# Mutating a helical minibinder against Exosporium leader peptide

The starting design is a 63-residue minibinder with three helices, modelled against the target Exosporium leader peptide. Every structure and binding outcome here is a computational prediction, and none comes from an assay.

Target sequence: MGTFIDGRTSQNASTANSIAIPITVLNTPQLFGQIGLITLGITGTPRVLLKGTLSVQLPLTLVGITITIVRGTLPTDPIVYSATSTFSLSLLAPQVITFSADDFNPPITSQLVYTAFVSSNALGTIRVGPESFDGILVGD

Starting binder sequence: NQNIYNNPKFRREFKQMYRKFRRDFLEKVEELGLTSKKEKIKLYQELMKDFLKEQEEHVKKFQ

The predicted pose of the binder on its target:
């Protein structure tokens, strides 16, 4: 681990049930976090360490929740992380998903943008918090 | 501003709709004396059908 260059946080909620945002379109990425890391002063090989939390109240059915992180702004930009979690029935208890990812040696621009998306395969999925997305840029 | 899910009015109103849905579910469970998880799930799914219609209408208001 070399030199800290920049750190950014996108926090939507710190506690459970403090927000309610529906995921309304099946299997369609919905943005829940976005950060821009400033690359001024970077030396050596860049590395980005990404983490976050997403919490969902599920419809009482078997549900797949997919979290995707891209380098960029659009769901079609390069994927640096993608994972699907499958959940069984849960009565009014939100599921808390924590995640981490790395982007090794990204192409350097003045700003590195990362965007986090969530999709669900079941109608009635609601983002309820806690919810955050963070990144740290390190040079070698 | 075009992202309805970040619109403060949308978020506040939807949160109120969702809180009412939860309250109605819990009240109905008590009224009907439901004790089994299976019965509670069936009720939740029935109420969710109506709630999804309300959700769709709410989304349309902000398009």
């Amino acid at each position: 681990m070399g030199t800290f260059i920049d750190g950014r946080t996108s926090q939507n909620a710190s506690t459970a049930n403090s927000i309610a945002i529906p995921i309304t379109v099946l299997n369609t990425p919905q943005l829940f976090g976005q950060i821009g890391l400033i690359t001024l002063g970077i030396t050596g090989t860049p590395r980005v360490l990404l983490k976050g939390t997403l919490s969902v109240q599920l419809p009482l059915t078997l549900v797949g929740i997919t979290i995707t992180i891209v380098r960029g702004t659009l769901p079609t930009d390069p994927i640096v992380y993608s994972a699907t979690s499958t959940f069984s029935l849960s009565l009014l208890a939100p599921q808390v998903i924590t995640f981490s990812a790395d982007d090794f040696n990204p192409p350097i621009t003045s700003q590195l943008v990362y965007t986090a998306f969530v999709s669900s395969n079941a109608l009635g999925t609601i983002r309820v918090g806690p919810e955050s997305f963070d990144g740290i840029l390190v040079g070698d | 501003n075009q992202n309805i899910y970040n619109n403060p009015k949308f978020r506040r109103e939807f949160k109120q709709m969702y809180r009412k849905f939860r309250r109605d579910f819990l009240e109905k469970v008590e009224e009907l004396g439901l004790t089994s998880k299976k019965e509670k799930i069936k009720l939740y799914q029935e109420l969710m059908k109506d709630f999804l219609k309300e959700q769709e209408e709410h989304v349309k208001k902000f398009q």

The binder lies across a set of largely nonpolar target loops. Y5 in its first helix packs against target I21, P22 and T24. In its second helix, F10 touches target P22, F14 and Y18 share target A20 and I126, and F25 and L26 reach target L92. The third helix runs past target L60, L89, L91 and L123. Hydrogen bonds join binder Y5 to target T24, binder R22 to target N17, and binder K15 and Q45 to the backbone of target S18 and L60, respectively.

Each variant is compared with the template, the best design up to that point.

## 1. Y5V/R22K

The Y5V/R22K pair is predicted to boost binding. Valine keeps the contact with target I21 and adds Q30, while giving up P22 and the hydrogen bond to T24. Lysine only grazes target N17, where arginine made a hydrogen bond. Binder Y44 gains target P59, although some packing on target L91 and L92 disappears. The two lost hydrogen bonds appear dispensable, but neither mutation can be credited alone. This variant becomes the template.

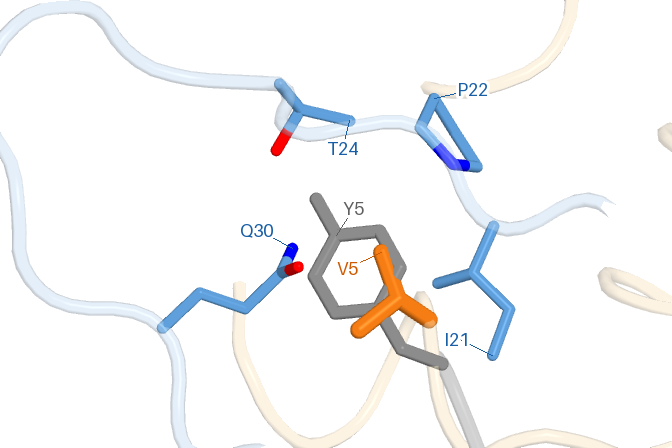
Y5V beside target I21, P22, T24 and Q30, with the old side chain in gray, the new one in orange and target residues in blue. Dashes in these pictures mark polar contacts in a single prediction; the text goes by what most predictions agree on, which may be fewer bonds.

## 2. F14W/L52A

With F14W/L52A, predicted affinity falls sharply. In the template, binder F14 sits against target A20, P22 and I126, and binder L52 touches target L123. The variant cannot be placed reliably, so its contacts are unknown. Tryptophan may fit the phenylalanine site poorly, or alanine may remove useful packing. The template stays.

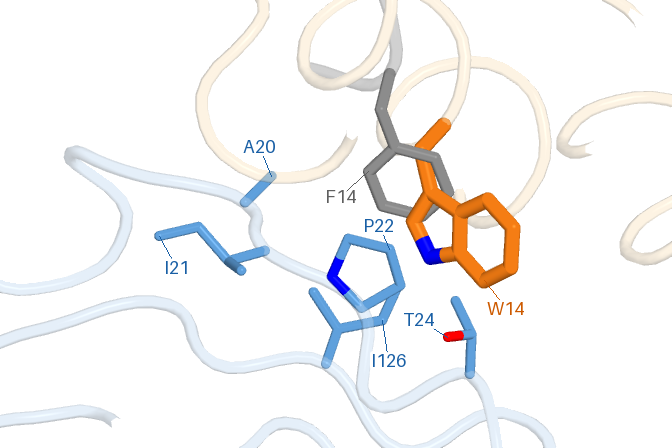
F14W with target A20, I21, P22, T24 and I126.

## 3. F14P/K15R

F14P/K15R is expected to be a much weaker binder. Again, no dependable pose emerges. Proline removes the ring that covered target A20, P22 and I126, and it tends to break helices. That could also disturb neighboring position 15, where lysine bonded to the backbone of target S18, though arginine's own effect is unknown. Neither mutation is kept.

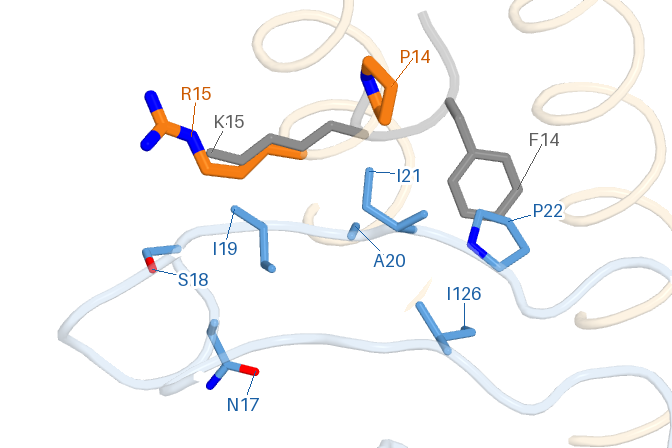
F14P and K15R near target S18, A20, P22 and I126.

## 4. N1S/V5A

N1S/V5A comes out behind in the prediction. Neither asparagine nor serine at binder position 1 holds a steady target contact. Alanine at position 5 scarcely reaches target I21 and Q30, which valine packed against, so the shorter side chain is the likelier cause. The template is unchanged.

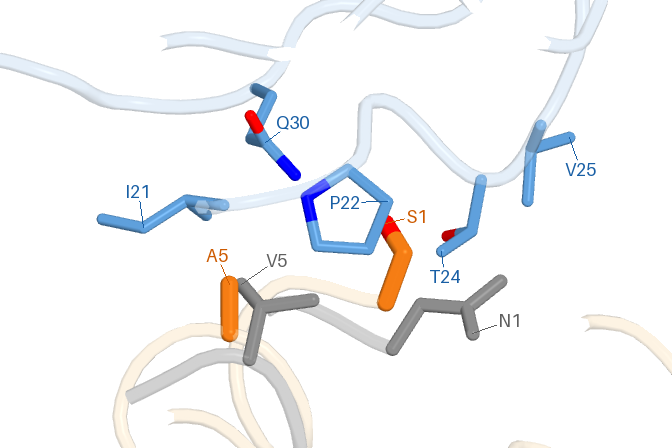
N1S and V5A with target I21, P22, T24, V25 and Q30.

## 5. F14L/I41L

Predicted binding is far weaker for F14L/I41L. Binder F14 had packed on target A20, P22 and I126, and binder I41 on target L60, but the variant's placement is too uncertain to say what replaces these contacts. Both mutations preserve nonpolar character, suggesting that shape matters at one or both positions. The pair is dropped.

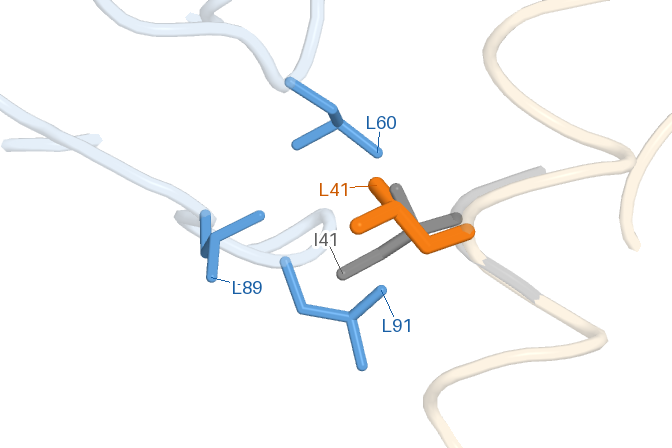
I41L near target L60, L89 and L91, with the variant overlaid on the earlier design's pose.

## 6. F10L/F14I

F10L/F14I is predicted to diminish binding greatly. Leucine at position 10 loses target P22, and isoleucine at 14 retains only a glancing contact with target A20. The binder shifts, with its V5 and R11 leaving target I21 for N12. Aromatic rings stack well against proline, so removing both from around target P22 plausibly loosens an anchor. The template keeps its phenylalanines.

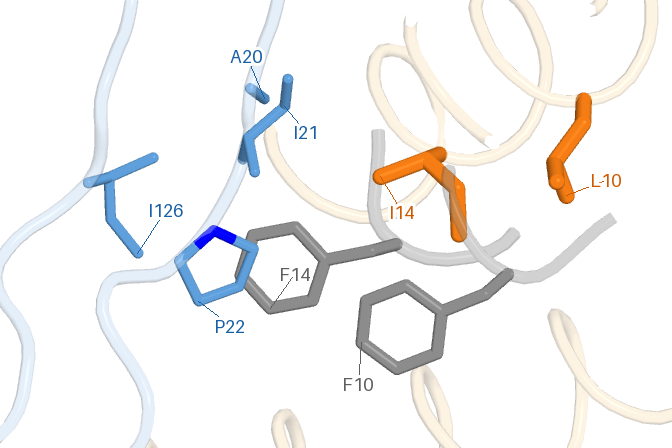
F10L and F14I facing target A20, I21, P22 and I126.

## 7. Y18W

Predicted affinity rises with Y18W. Tryptophan preserves the tyrosine's packing on target A20, Q57 and I126, and trades V128 for L92. Binder K22 and L26 also settle on target L92, and binder K40 on target L91. Meanwhile, target L60 loses its contacts with binder I41, Y44 and Q45, including the backbone hydrogen bond. The larger ring seems to suit this broad, mostly nonpolar patch by bridging the A20 and L92 loops. Y18W is carried forward.

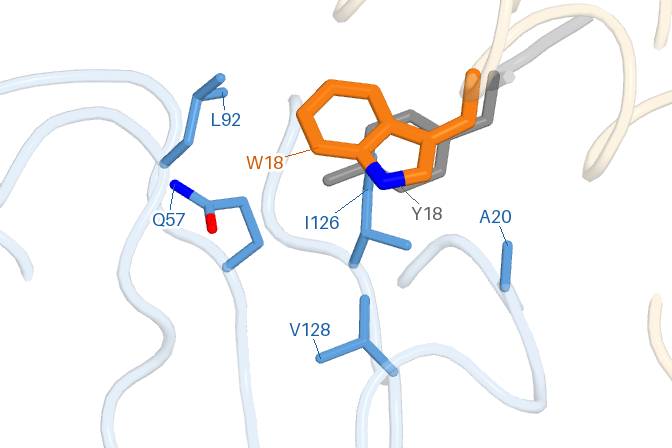
Y18W among target A20, Q57, L92, I126 and V128.

## 8. N3S

N3S leaves predicted binding essentially unchanged. This binder position has no lasting target contact with either small polar side chain, which fits the neutral result. The template retains asparagine.

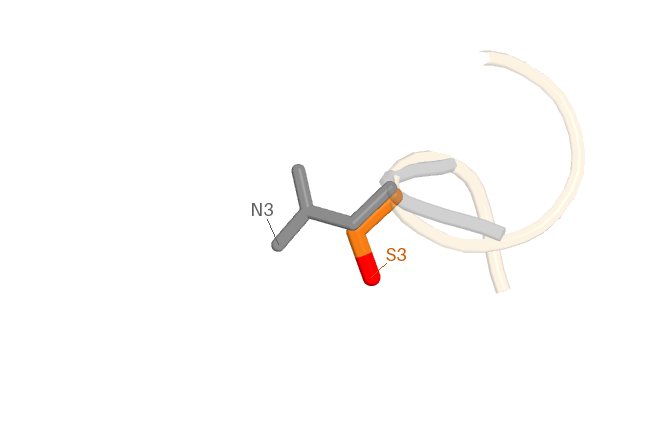
N3S, with no target residue near enough to be drawn.

## 9. M48R

M48R is expected to be a weaker binder. Arginine packs on target P59, as methionine did, and adds a hydrogen bond to the backbone of target L123. However, binder Y44 loses its hydrogen bond to target Q57. That loss, along with the cost of placing a charge among nonpolar residues, may outweigh the new bond. Methionine stays.

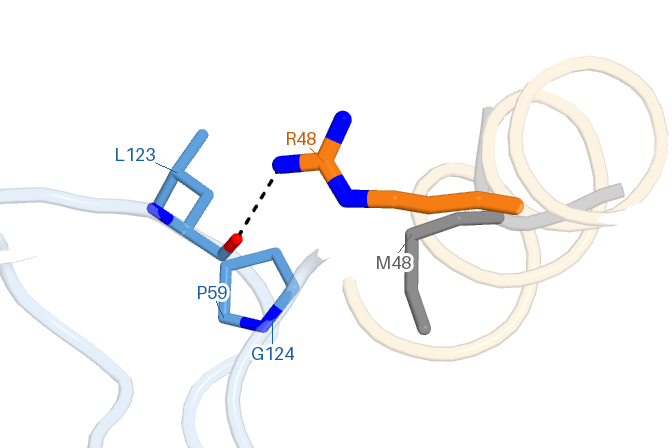
M48R beside target P59, L123 and G124.

## 10. L47M

L47M comes out about level in the prediction. Neither side chain steadily touches the target. Far along the chain, binder N1 picks up target V25 without evident benefit. The mutation is not adopted.

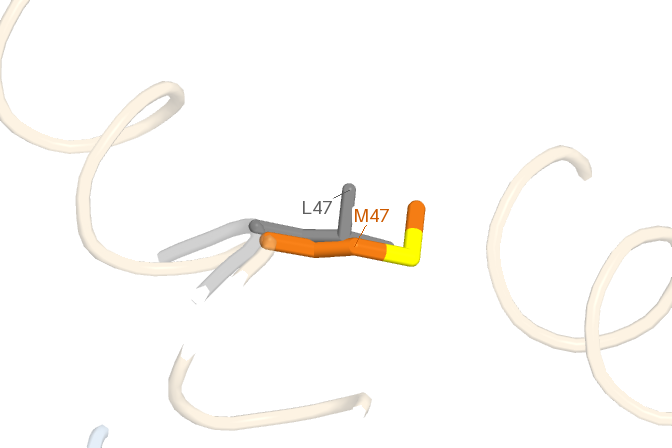
L47M, which has no target residue close enough to show.

## 11. V5H/K37I

Predicted affinity drops steeply with V5H/K37I. Histidine adds target T24 and Q30 to valine's I21 contact and hydrogen-bonds to Q30. Isoleucine reaches target L92, whereas lysine had no steady partner. Yet binder K22, F25 and L26 all lose target L92, while the third helix regains target L60. The new contacts may come at the expense of better packing by the second helix, though the two mutations cannot be separated. Both are discarded.

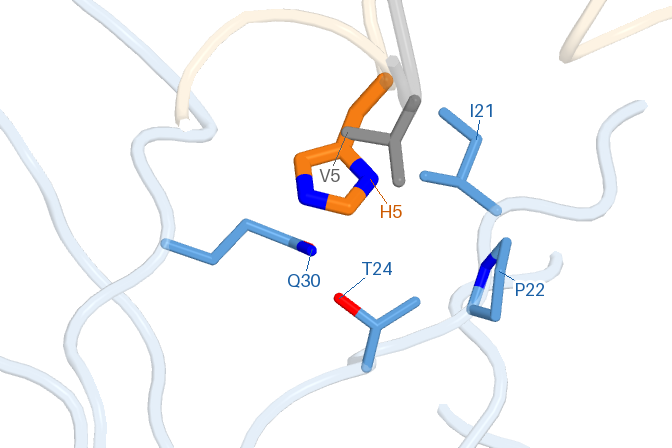
V5H with target I21, P22, T24 and Q30.

## 12. F10R/F25W

F10R/F25W falls far behind in the prediction. Arginine loses the phenylalanine's contact with target P22. Tryptophan at 25 still packs on target L92, but binder K22 and L26 no longer do. Binder Y44 and Q45 return to target L60, and binder R11 moves away from the like charge of target R127. These gains apparently fail to offset poorer packing on P22 and L92, and the template stands.

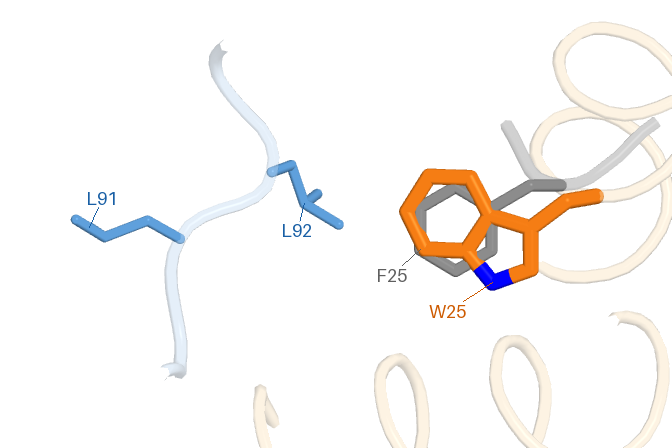
F25W next to target L91 and L92.

## 13. I4V/Q45L

I4V/Q45L is expected to be a stronger binder. Position 4 has no steady target contact before or after. At 45, glutamine only brushed target P59, L60 and T61, whereas leucine packs against L60. Binder N1 gains target V25, while binder Y44 and L52 lose target L91 and L123, respectively. The leucine-to-leucine contact is the likelier source of the gain, although it is not tested alone. Both mutations enter the template.

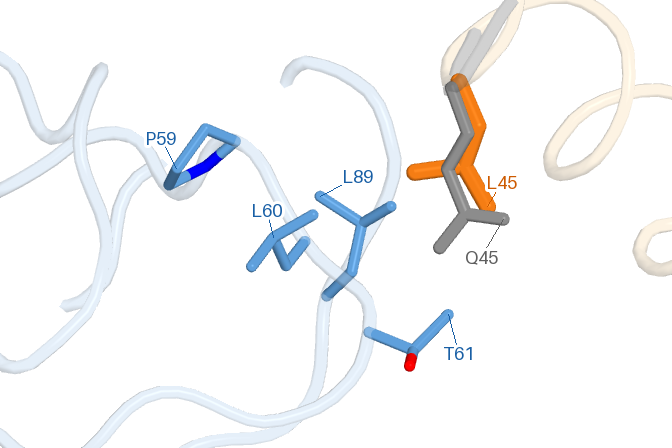
Q45L near target P59, L60, T61 and L89.

## 14. V5T

Predicted affinity holds roughly steady with V5T. Valine in this template packs on target I21 and P22. Threonine keeps only P22, and binder N1 loses target V25. Its similar branched shape may explain why threonine is tolerated despite its hydroxyl group. Valine remains in the template.

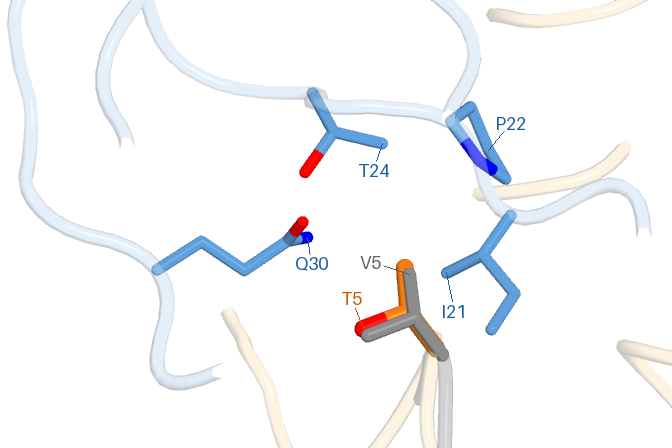
V5T beside target I21, P22, T24 and Q30.

## 15. K15L/F51H

For K15L/F51H, predicted binding is much weaker. Leucine packs on target I19 and A20 but cannot make lysine's hydrogen bond to the backbone of target S18. Position 51 makes only marginal contact with target I126 as either residue. Binder N1, V5 and K22 also lose target V25, P22 and L92, respectively. The missing hydrogen bond is a plausible cause, though histidine could also upset the binder's own packing. The pair is not kept.

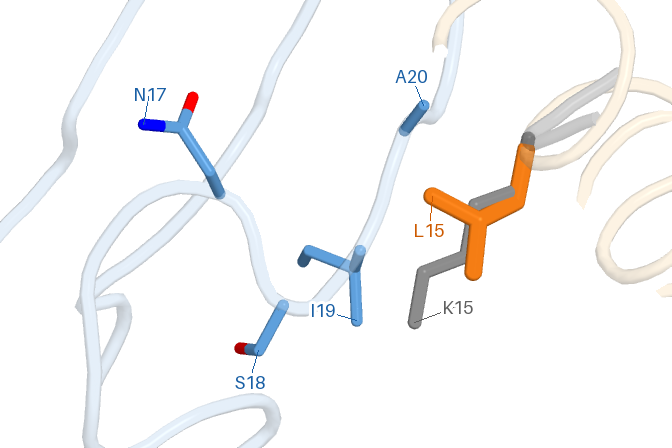
K15L with target N17, S18, I19 and A20.

## 16. F10M/F14L

F10M/F14L is predicted to diminish binding. Methionine loses target P22, while leucine keeps P22 but gives up target A20 and I126. Binder V5 also leaves target P22. Gains elsewhere, including a hydrogen bond from binder W18 to target N17, do not appear to compensate. The aliphatic replacements probably cover this surface less well than the two rings, and the template is retained.

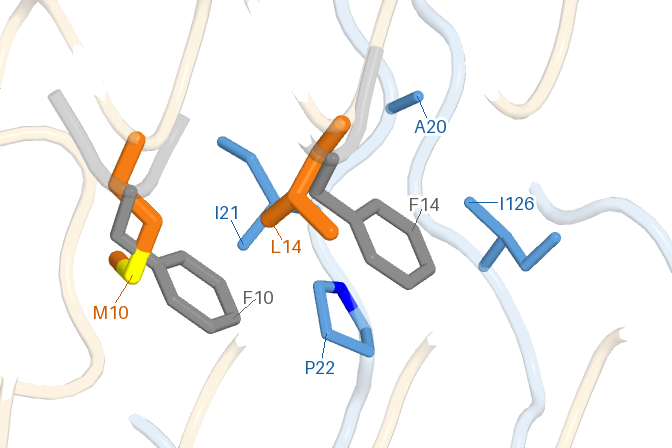
F10M and F14L opposite target A20, I21, P22 and I126.

## The final design

The best design is variant 13, which carries I4V/Y5V/Y18W/R22K/Q45L. It is predicted to bind much more strongly than the starting design, and its interface is modelled with confidence.

Final binder sequence: NQNVVNNPKFRREFKQMWRKFKRDFLEKVEELGLTSKKEKIKLYLELMKDFLKEQEEHVKKFQ

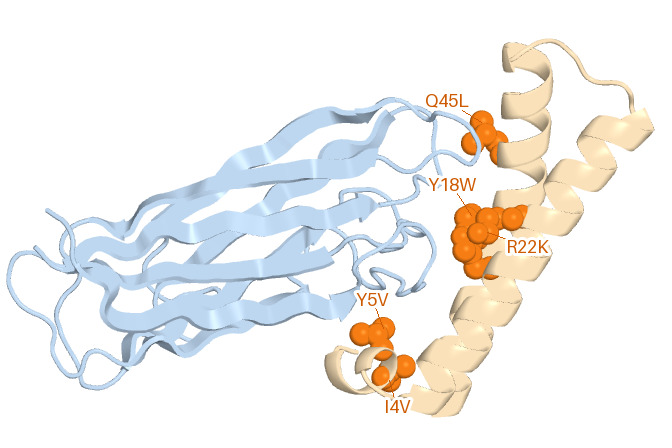
The whole final complex, with the target in pale blue, the binder in pale orange and side chains that differ from the start as orange spheres.

## What this target wants from a binder

The predictions favor aromatic coverage of target A20, P22 and I126 by binder F10, F14 and W18. Tryptophan at 18 is the one gain isolated by a single mutation. Every variant replacing F10 or F14 fares worse, although each carries two mutations.

Near target I21 and P22, a small branched side chain is favored at binder position 5, either valine or threonine. Lysine at 15 appears worth keeping for its bond to the backbone of target S18. At the other end, the models favor binder K22, F25 and L26 packed on target L92, nonpolar M48 and L45 against target P59 and L60, and binder Y44 hydrogen-bonded to target Q57. Binder positions 3 and 47 tolerate the conservative changes tried.

The predictions argue against arginine at 48, against giving up the phenylalanines around target P22, and against adding contacts that pull the second helix off target L92. An extra hydrogen bond is not enough to raise predicted affinity when established interactions are lost to make it.